Biochemist: A tryptophan on a strand, right beside a proline, marks this site on the winged helix-turn-helix domain-containing protein from Gemmiger.

The target is MLPTQTECPLQYADIELWPDGRTLQHGVPVALSPTERALLAAFILQAGRALSRRQLLAQVWGVAGGLRTRTVDIHVNHLRRKLGPGLRLVTVFGVGYRLEREG

The starting nanobody is QVQLQESGGGLVQPGGSLRLSCAASGSISKYLYWGWYRQAPGKQREQVATILDDEYEIYADSVKGRFTISRDNAKNTVYLQMNSLKPEDTAVYYCNAFQREGGHGVAFSWGQGTQVTVSS

Co-folded model of the target and the binder:
Amino acid sequence: MLPTQTECPLQYADIELWPDGRTLQHGVPVALSPTERALLAAFILQAGRALSRRQLLAQVWGVAGGLRTRTVDIHVNHLRRKLGPGLRLVTVFGVGYRLEREG
Amino acid sequence: QVQLQESGGGLVQPGGSLRLSCAASGSISKYLYWGWYRQAPGKQREQVATILDDEYEIYADSVKGRFTISRDNAKNTVYLQMNSLKPEDTAVYYCNAFQREGGHGVAFSWGQGTQVTVSS
């Protein structure tokens, strides 16, 4: 039996986000918190778009308005460390962060 | 978890149009991203169009200007209007949705797919 459609991942480079909650890199599980996984998904779905901290707070944490916090920066650092340079997540000075399109 | 059902696929001549629909049958609360992906035989599934909860629209370069994504929140339905169809658009089209879950997580699901075939 071929896998069902619910078993197709969302992909970026060697990173896979699966509907069942798994994150794999080059086929190996990577432990991400729910928030880290949500942040990763936001970047993958919007690859090429520079996203401000305010936008990321709203999209990932559900926080509206001008809350000043380092939460976004902390979680971006966690993703960079856990997934390495294959995640081309760049800082856009004066704007926020962008995941580079891979192709 | 949201259940998604696509409809509106079919056979159409080049230059023709189709409108795909994707109805959701789960909780509507904080859907973040809805969209369409497509997969041709032997290819990876690729993003076609995505609409965010703030109504920002993302399109693949190959469909910009020809395809339009829209949504009707009252009907829990997302649409893909496909104009000026080309043989290269032939694929199974899948609806996709991301919703918030407890603990600041996000879950996503795929529909069953609807075939679009563009051929003379």
């Amino acid at each position: 039996m071929l896998p069902t459609q619910t078993e197709c991942p969302l992909q970026y480079a060697d990173i896979e986000l699966w509907p069942d909650g798994r994150t794999l890199q080059h086929g190996v599980p990577v432990a991400l918190s729910p928030t880290e996984r949500a942040l990763l998904a936001a970047f993958i779905l919007q690859a090429g778009r520079a996203l401000s901290r305010r936008q990321l707070l709203a999209q990932v944490w559900g926080v509206a308005g001008g809350l000043r916090t380092r939460t976004v920066d902390i979680h971006v650092n966690h993703l960079r460390r856990k997934l390495g340079p294959g995640l081309r997540l760049v800082t856009v000075f004066g704007v926020g962060y962008r995941l580079e399109r891979e192709g | 978890q949201v259940q998604l059902q696509e409809s509106g696929g079919g056979l159409v001549q080049p230059g023709g149009s189709l409108r795909l629909s994707c109805a959701a049958s789960g909780s509507i609360s904080k859907y973040l991203y809805w969209g369409w992906y497509r997969q041709a035989p032997g290819k990876q599934r690729e993003q076609v169009a995505t609409i965010l909860d703030d109504e920002y629209e993302i399109y693949a370069d190959s469909v910009k200007g020809r395809f339009t994504i829209s949504r009707d929140n009252a009907k829990n339905t997302v649409y893909l209007q496909m104009n000026s169809l080309k043989p290269e658009d032939t694929a199974v089209y899948y609806c996709n949705a991301f919703q918030r879950e407890g603990g600041h997580g996000v879950a996503f699901s795929w529909g069953q797919g609807t075939q679009v075939t563009v051929s003379s």

How do they meet, numbering each chain sequentially?

Structural biologist: Structures and binding changes here are all computed, reflecting a model's assessment of each interface rather than measurements. The nanobody's CDR3 lays Phe108 against that tryptophan, Trp18. CDR1 and CDR2 meet the target helix carrying Leu45 and Gln46, while the framework reaches target Cys8 and Leu10. Swaps are made in the template, the best nanobody so far.

Biochemist: Does Ile58→Val favour binding or disfavour it?

Structural biologist: It is predicted to favour it, and becomes the template. This CDR2 residue loses a methyl group and now only brushes target Leu45 and Gln46, having rested on the latter. The contacts don't explain the gain.

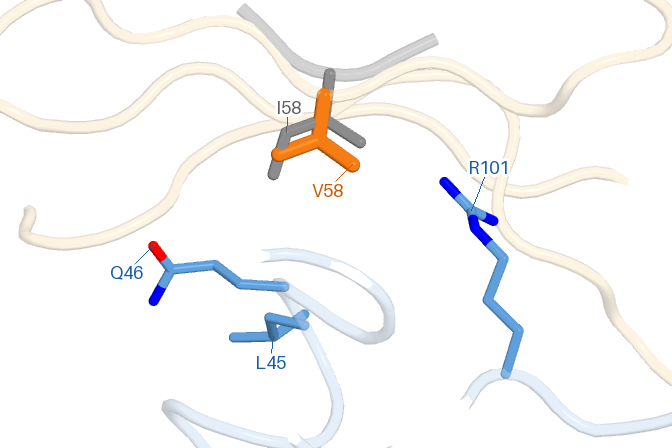
Ile58→Val, with the old side chain gray, the new one orange, and target Leu45, Gln46 and Arg101 blue. Here and below, any dashes link polar atoms that lie close in one sampled model; a bond that most other predictions lack is treated as absent in the text.

Biochemist: Is the interaction likely to be reinforced by Phe98→Asn/His104→Leu/Phe108→Glu?

Structural biologist: No, it is predicted to be badly undermined, and no reliable pose emerges. The CDR3 phenylalanines cover target Leu10, Leu45, Leu17, Trp18 and Pro19, a greasy surface that polar replacements probably suit poorly.

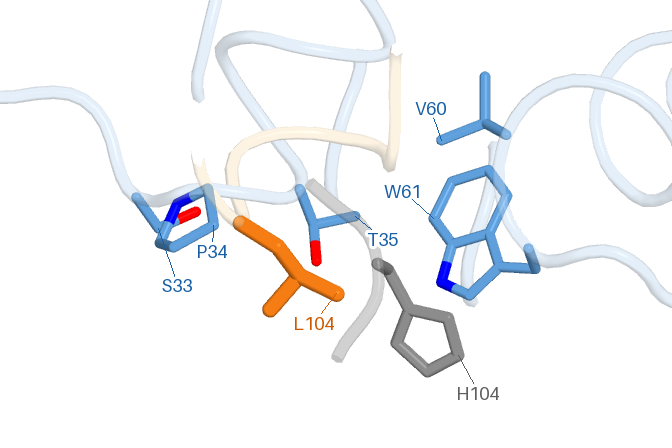
His104→Leu, overlaid on the template's pose, near target Thr35 and Trp61.

Biochemist: Does Tyr59→Trp/Asn96→Glu/Phe108→Trp make the association less stable?

Structural biologist: Yes, less stable in the model. The larger ring at 108 additionally reaches target Pro9 and Leu10, but framework Tyr37 leaves Leu10, and hydrogen bonds to the target backbone disappear. Crowding is one possible cause.

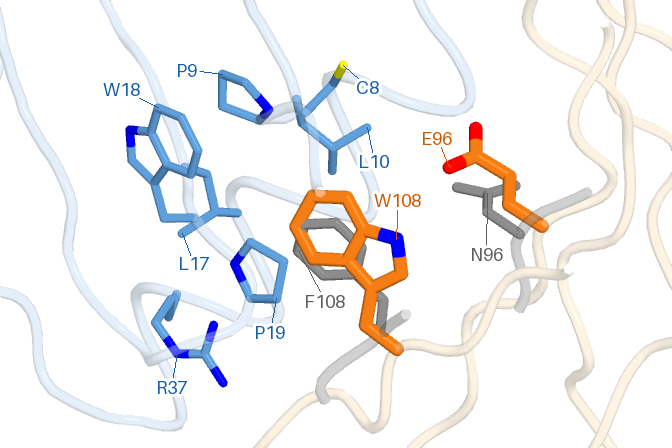
Phe108→Trp/Asn96→Glu with target Pro9, Leu10 and Trp18.

Biochemist: Does Phe98→Ile/His104→Thr/Val106→Glu favour binding?

Structural biologist: The prediction strongly disfavours it. Ile98 only grazes target Leu10 and Leu45, Thr104 loses target Thr35 and Trp61, and the nanobody shifts. Glu106 leaves target Ala38 for the vicinity of Asp20, where like charges may repel.

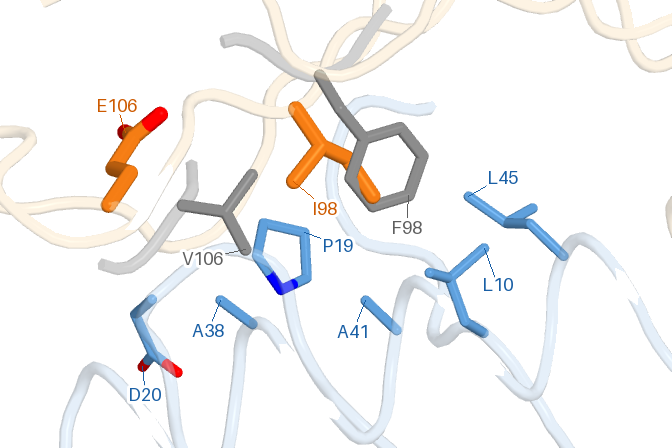
Phe98→Ile/Val106→Glu with target Leu10, Asp20, Ala38 and Leu45.

Biochemist: Is Thr50→Ile/Gly105→Lys/Phe108→Glu likely to reinforce the interaction?

Structural biologist: No, it is expected to undermine it severely, leaving no dependable placement. Thr50 and Gly105 have little contact to lose, so I suspect the charge replacing the ring against target Trp18.

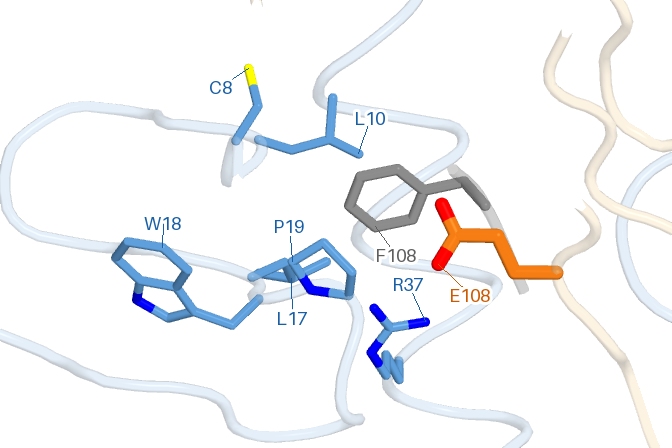
Phe108→Glu with target Leu17, Trp18 and Pro19.

Biochemist: Does Tyr33→Phe/Tyr56→Thr/Arg100→Tyr/His104→Gly destabilise the association?

Structural biologist: Yes, predicted stability falls sharply. Hydrogen bonds from Tyr33 to target Gln59 and from Arg100 to target Ala58's backbone vanish, as does packing against target Arg49, Thr35 and Trp61. The pose moves, and no single swap can be blamed.

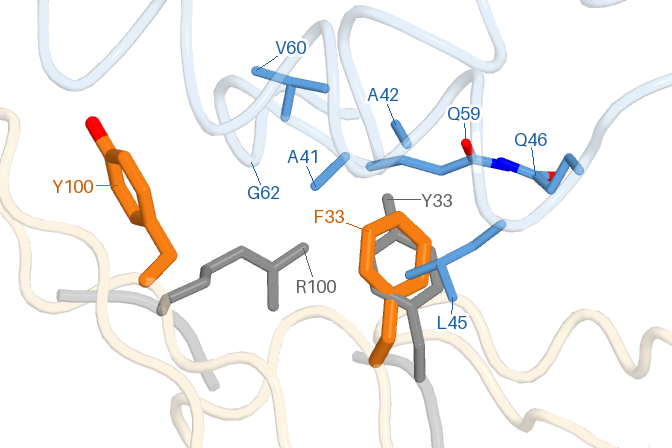
Tyr33→Phe/Arg100→Tyr with target Ala42, Leu45, Gln59 and Val60.

Biochemist: Is binding favoured or disfavoured by Tyr33→Val/Tyr56→Asp/Arg100→Ser?

Structural biologist: Heavily disfavoured, the model says. Asp56 gains a salt bridge to target Arg49, and Ser100 bonds to target Val60's backbone. But the nanobody slides, taking its Tyr37 and Phe98 off target Leu10, which may outweigh those polar gains.

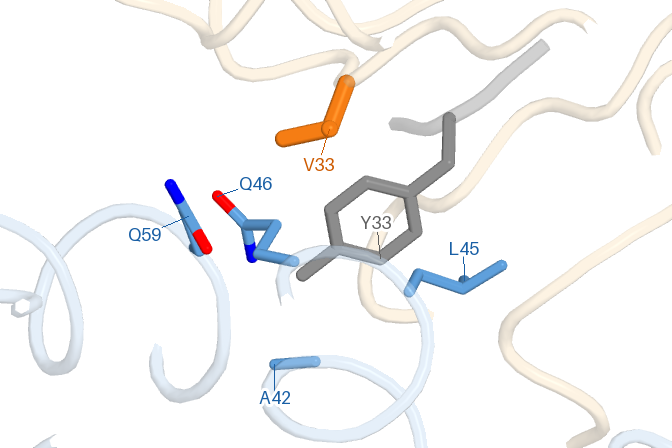
Tyr33→Val with target Ala42, Leu45, Gln46 and Gln59.

Biochemist: Should Leu52→Phe/His104→Gly/Gly105→Gln reinforce the interaction?

Structural biologist: No, it is predicted to undermine it. Phe52 extends from target Gln46 onto Leu45 and Gln59, but Gly104 gives up target Thr35 and Trp61, and the altered pose loses hydrogen bonds to target Ala58 and Gln59.

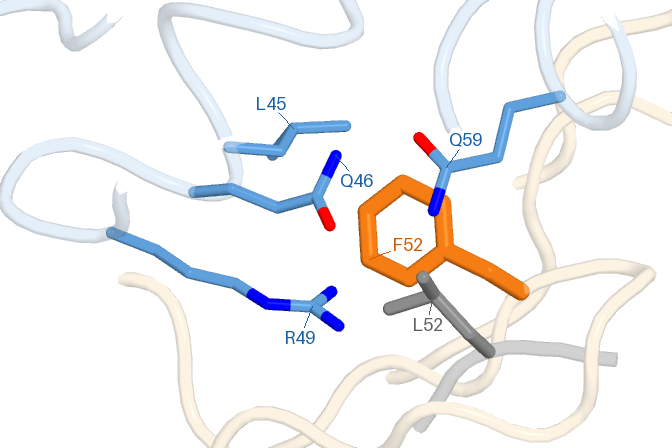
Leu52→Phe with target Leu45, Gln46 and Gln59.

Biochemist: Does His104→Val/Gly105→Ile/Phe108→Leu make the complex less stable?

Structural biologist: Yes, far less by prediction, with no trustworthy pose to inspect. Leucine may not match a flat ring against target Trp18, and branched residues at 104 and 105 may restrict CDR3's shape.

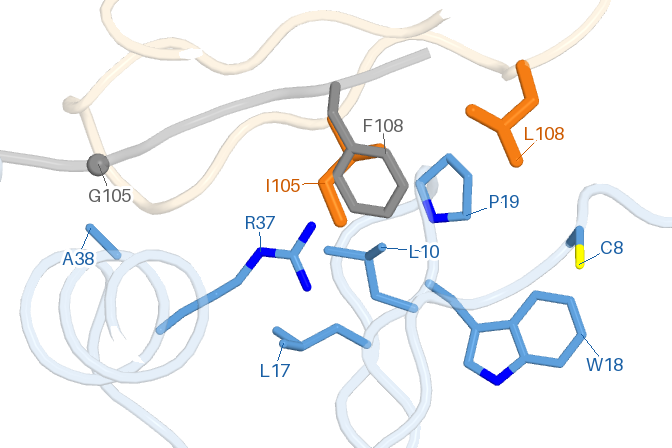
Phe108→Leu/Gly105→Ile, overlaid on the template's pose, with target Trp18, Pro19 and Ala38.

Biochemist: Does Val106→Ala alone favour binding or disfavour it?

Structural biologist: It strongly disfavours modelled binding. Valine sits against target Ala38, whereas alanine only skims target Pro19. The nanobody moves, and its Gln47 loses a hydrogen bond to target Leu45's backbone. In this template, valine's bulk seems to steady the loop.

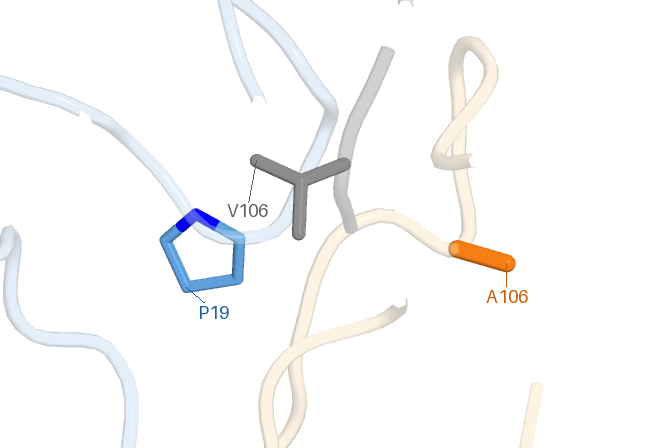
Val106→Ala near target Pro19, with the old binder overlaid on the new pose.

Biochemist: Is the interaction likely to be reinforced by Lys30→Arg/Leu52→Phe/Asp53→Asn?

Structural biologist: Yes, reinforced in the prediction, and this becomes the template. The pose shifts, and Phe52 again spans target Leu45, Gln46 and Gln59. Asn53 bonds to the backbone of target Ala58 and Gln59, where aspartate has no lasting contact; unlike a carboxylate, an amide can donate hydrogen bonds. Arg30 stays unengaged, so CDR2 plausibly supplies the gain, though no swap is isolated.

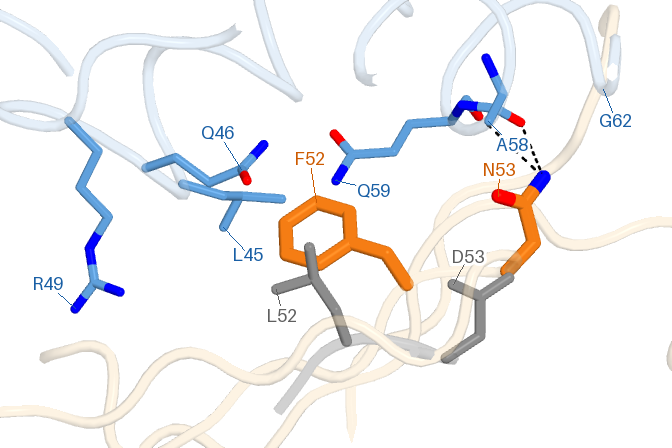
Leu52→Phe/Asp53→Asn with target Leu45, Gln46, Ala58 and Gln59.

Biochemist: Does Tyr33→Phe make the association less stable?

Structural biologist: No, computed stability is about the same, and the template stays. The hydrogen bond to target Ala38's backbone goes, but the ring still covers target Ala41, Ala42, Leu45 and Gln59. Here the hydroxyl looks dispensable.

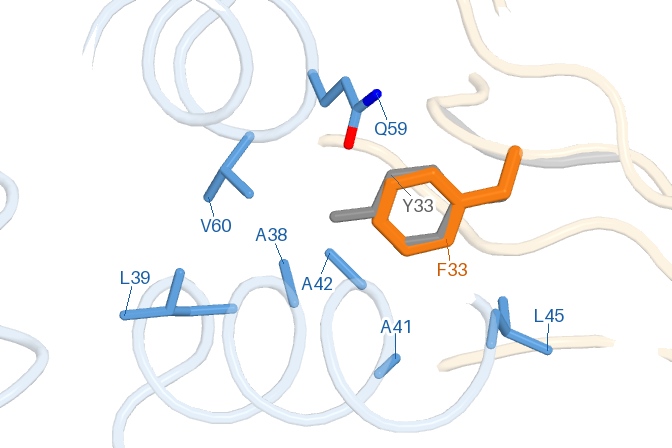
Tyr33→Phe with target Ala38, Ala42, Leu45 and Gln59.

Biochemist: Does Tyr56→Thr/Arg100→Phe/Val106→Ala/Ala107→Leu favour binding?

Structural biologist: It does in the model, and becomes the template. Phe100 settles against target Ala38 and Val60, where arginine makes only glancing contact. Ala106 meets target Pro34 and Ala38 and bonds through its backbone to Arg37. Leu107 leans on target Asp20, while Thr56 surrenders a hydrogen bond to target Arg49. Alanine at 106, costly alone earlier, perhaps fits because its neighbours have changed.

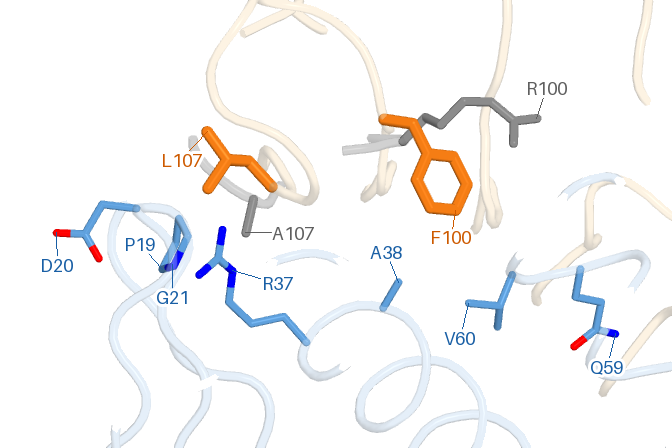
Ala107→Leu/Arg100→Phe with target Asp20, Ala38 and Val60.

Biochemist: Is Leu32→Phe/Ala106→Asn/Leu107→Phe/Phe108→Leu likely to reinforce the interaction?

Structural biologist: No, it is predicted to weaken it greatly. Leu108 loses target Leu17 and Trp18, Phe107 leaves target Asp20, and Phe32 trades target Ala42 and Gln59 for Val60. Asn106's hydrogen bonds to target Pro34 and Arg37 apparently cannot compensate.

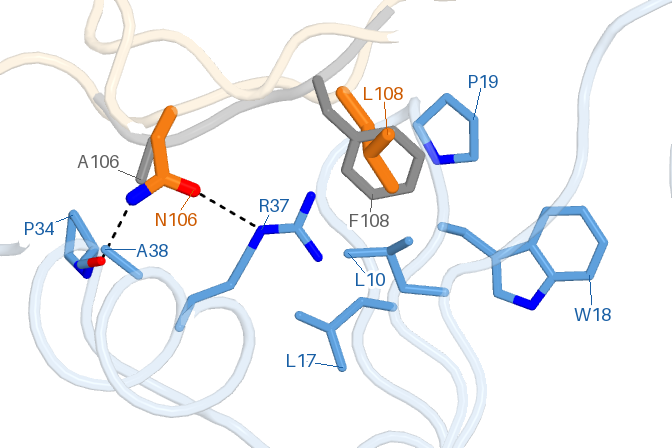
Phe108→Leu/Ala106→Asn with target Leu17, Trp18, Pro34 and Arg37.

Biochemist: Does Gly105→Gln destabilise the association?

Structural biologist: No, predicted stability hardly changes, so glycine stays. Either residue merely brushes target Pro34, suggesting that the added side chain has little to engage.

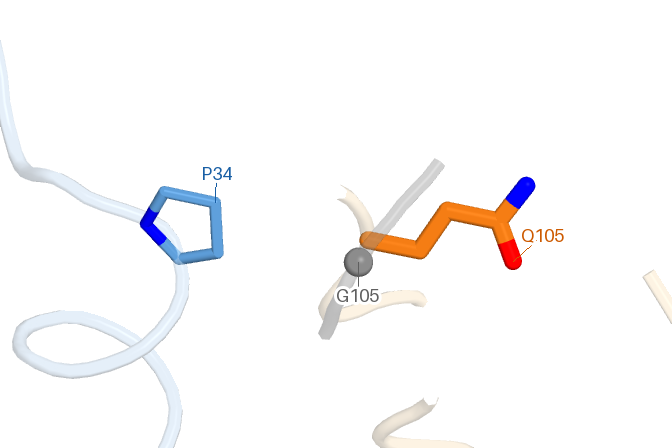
Gly105→Gln beside target Pro34.

Biochemist: Does Glu57→Ile favour binding or disfavour it?

Structural biologist: Neither, the model suggests, and the template stands. Both residues only graze target Arg49, so the charge seems to contribute little.

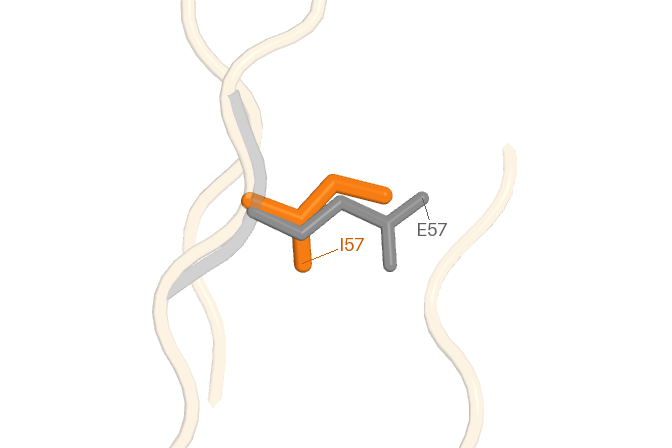
Glu57→Ile, with no target residue close enough to draw.

Biochemist: Is the interaction likely to be reinforced by Val58→Asp?

Structural biologist: No, it is expected to be badly undermined. Aspartate turns valine's packing against target Arg49 into a salt bridge, yet the nanobody's Leu32 loses target Ala38, Ala42 and Gln59. The ion pair probably cannot repay that loss and the cost of stripping water from a charge.

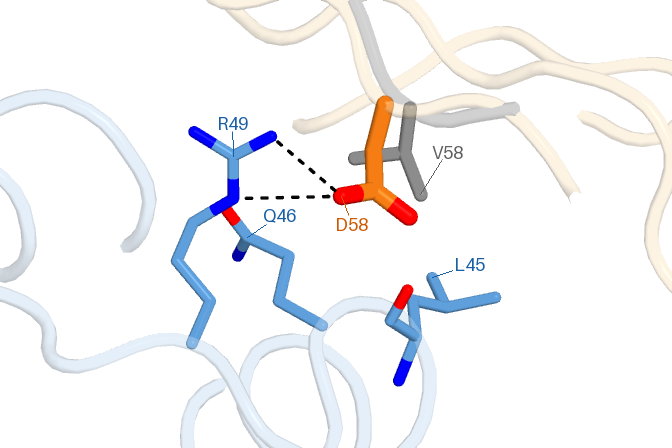
Val58→Asp with target Leu45, Gln46 and Arg49.

Biochemist: Does Tyr33→Phe/Phe52→Tyr/Gly105→Tyr/Phe108→Thr make the association less stable?

Structural biologist: Yes, far less stable in the model, which cannot place the nanobody with confidence. Small, polar threonine probably cannot replace Phe108 across target Leu10, Leu17, Trp18 and Pro19, though the other swaps may contribute.

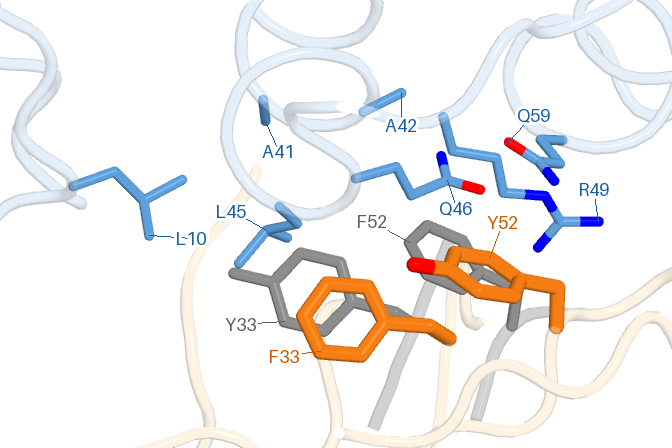
Phe52→Tyr/Tyr33→Phe with target Leu45, Gln46 and Gln59.

Biochemist: Which design is best overall?

Structural biologist: The one carrying Lys30→Arg/Leu52→Phe/Asp53→Asn/Tyr56→Thr/Ile58→Val/Arg100→Phe/Val106→Ala/Ala107→Leu. Its predicted binding is far better than at the start, and its interface is modelled with confidence.

Its sequence is QVQLQESGGGLVQPGGSLRLSCAASGSISRYLYWGWYRQAPGKQREQVATIFNDETEVYADSVKGRFTISRDNAKNTVYLQMNSLKPEDTAVYYCNAFQFEGGHGALFSWGQGTQVTVSS

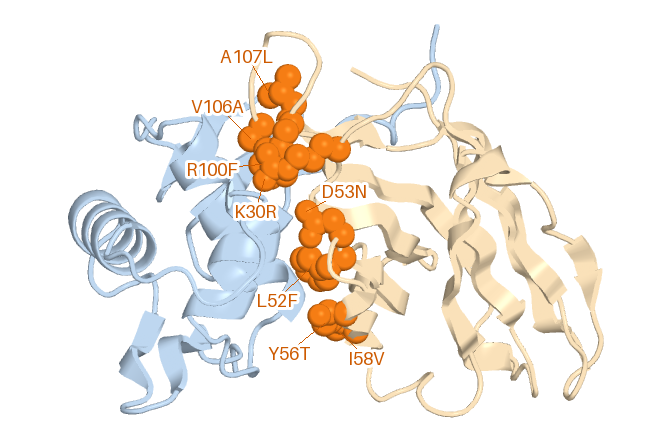
The final complex, with the target pale blue, the binder pale orange and side chains that differ from the start as orange spheres.

Biochemist: So what does this target want from a binder?

Structural biologist: The predictions favour aromatic rings over its nonpolar patches: Phe108 on target Leu10, Leu17, Trp18 and Pro19, Phe98 and Phe100 around target Ala38, and Tyr33 and Phe52 on target Leu45. They favour polar partners for target Gln59, supplied by the nanobody's Asn53 and Asp54, along with aliphatic Leu32 and Val58. Framework Arg45 and Trp110 hold target Cys8. Alanine at 106 is favoured only in the remodelled loop containing Phe100 and Leu107, while 57 and 105 show some tolerance.

They argue against replacing Phe98 or Phe108, since every such design fares worse, although always with other swaps present. They also disfavour acidic residues at 56 or 58 facing target Arg49, where the salt bridge comes with lost packing elsewhere.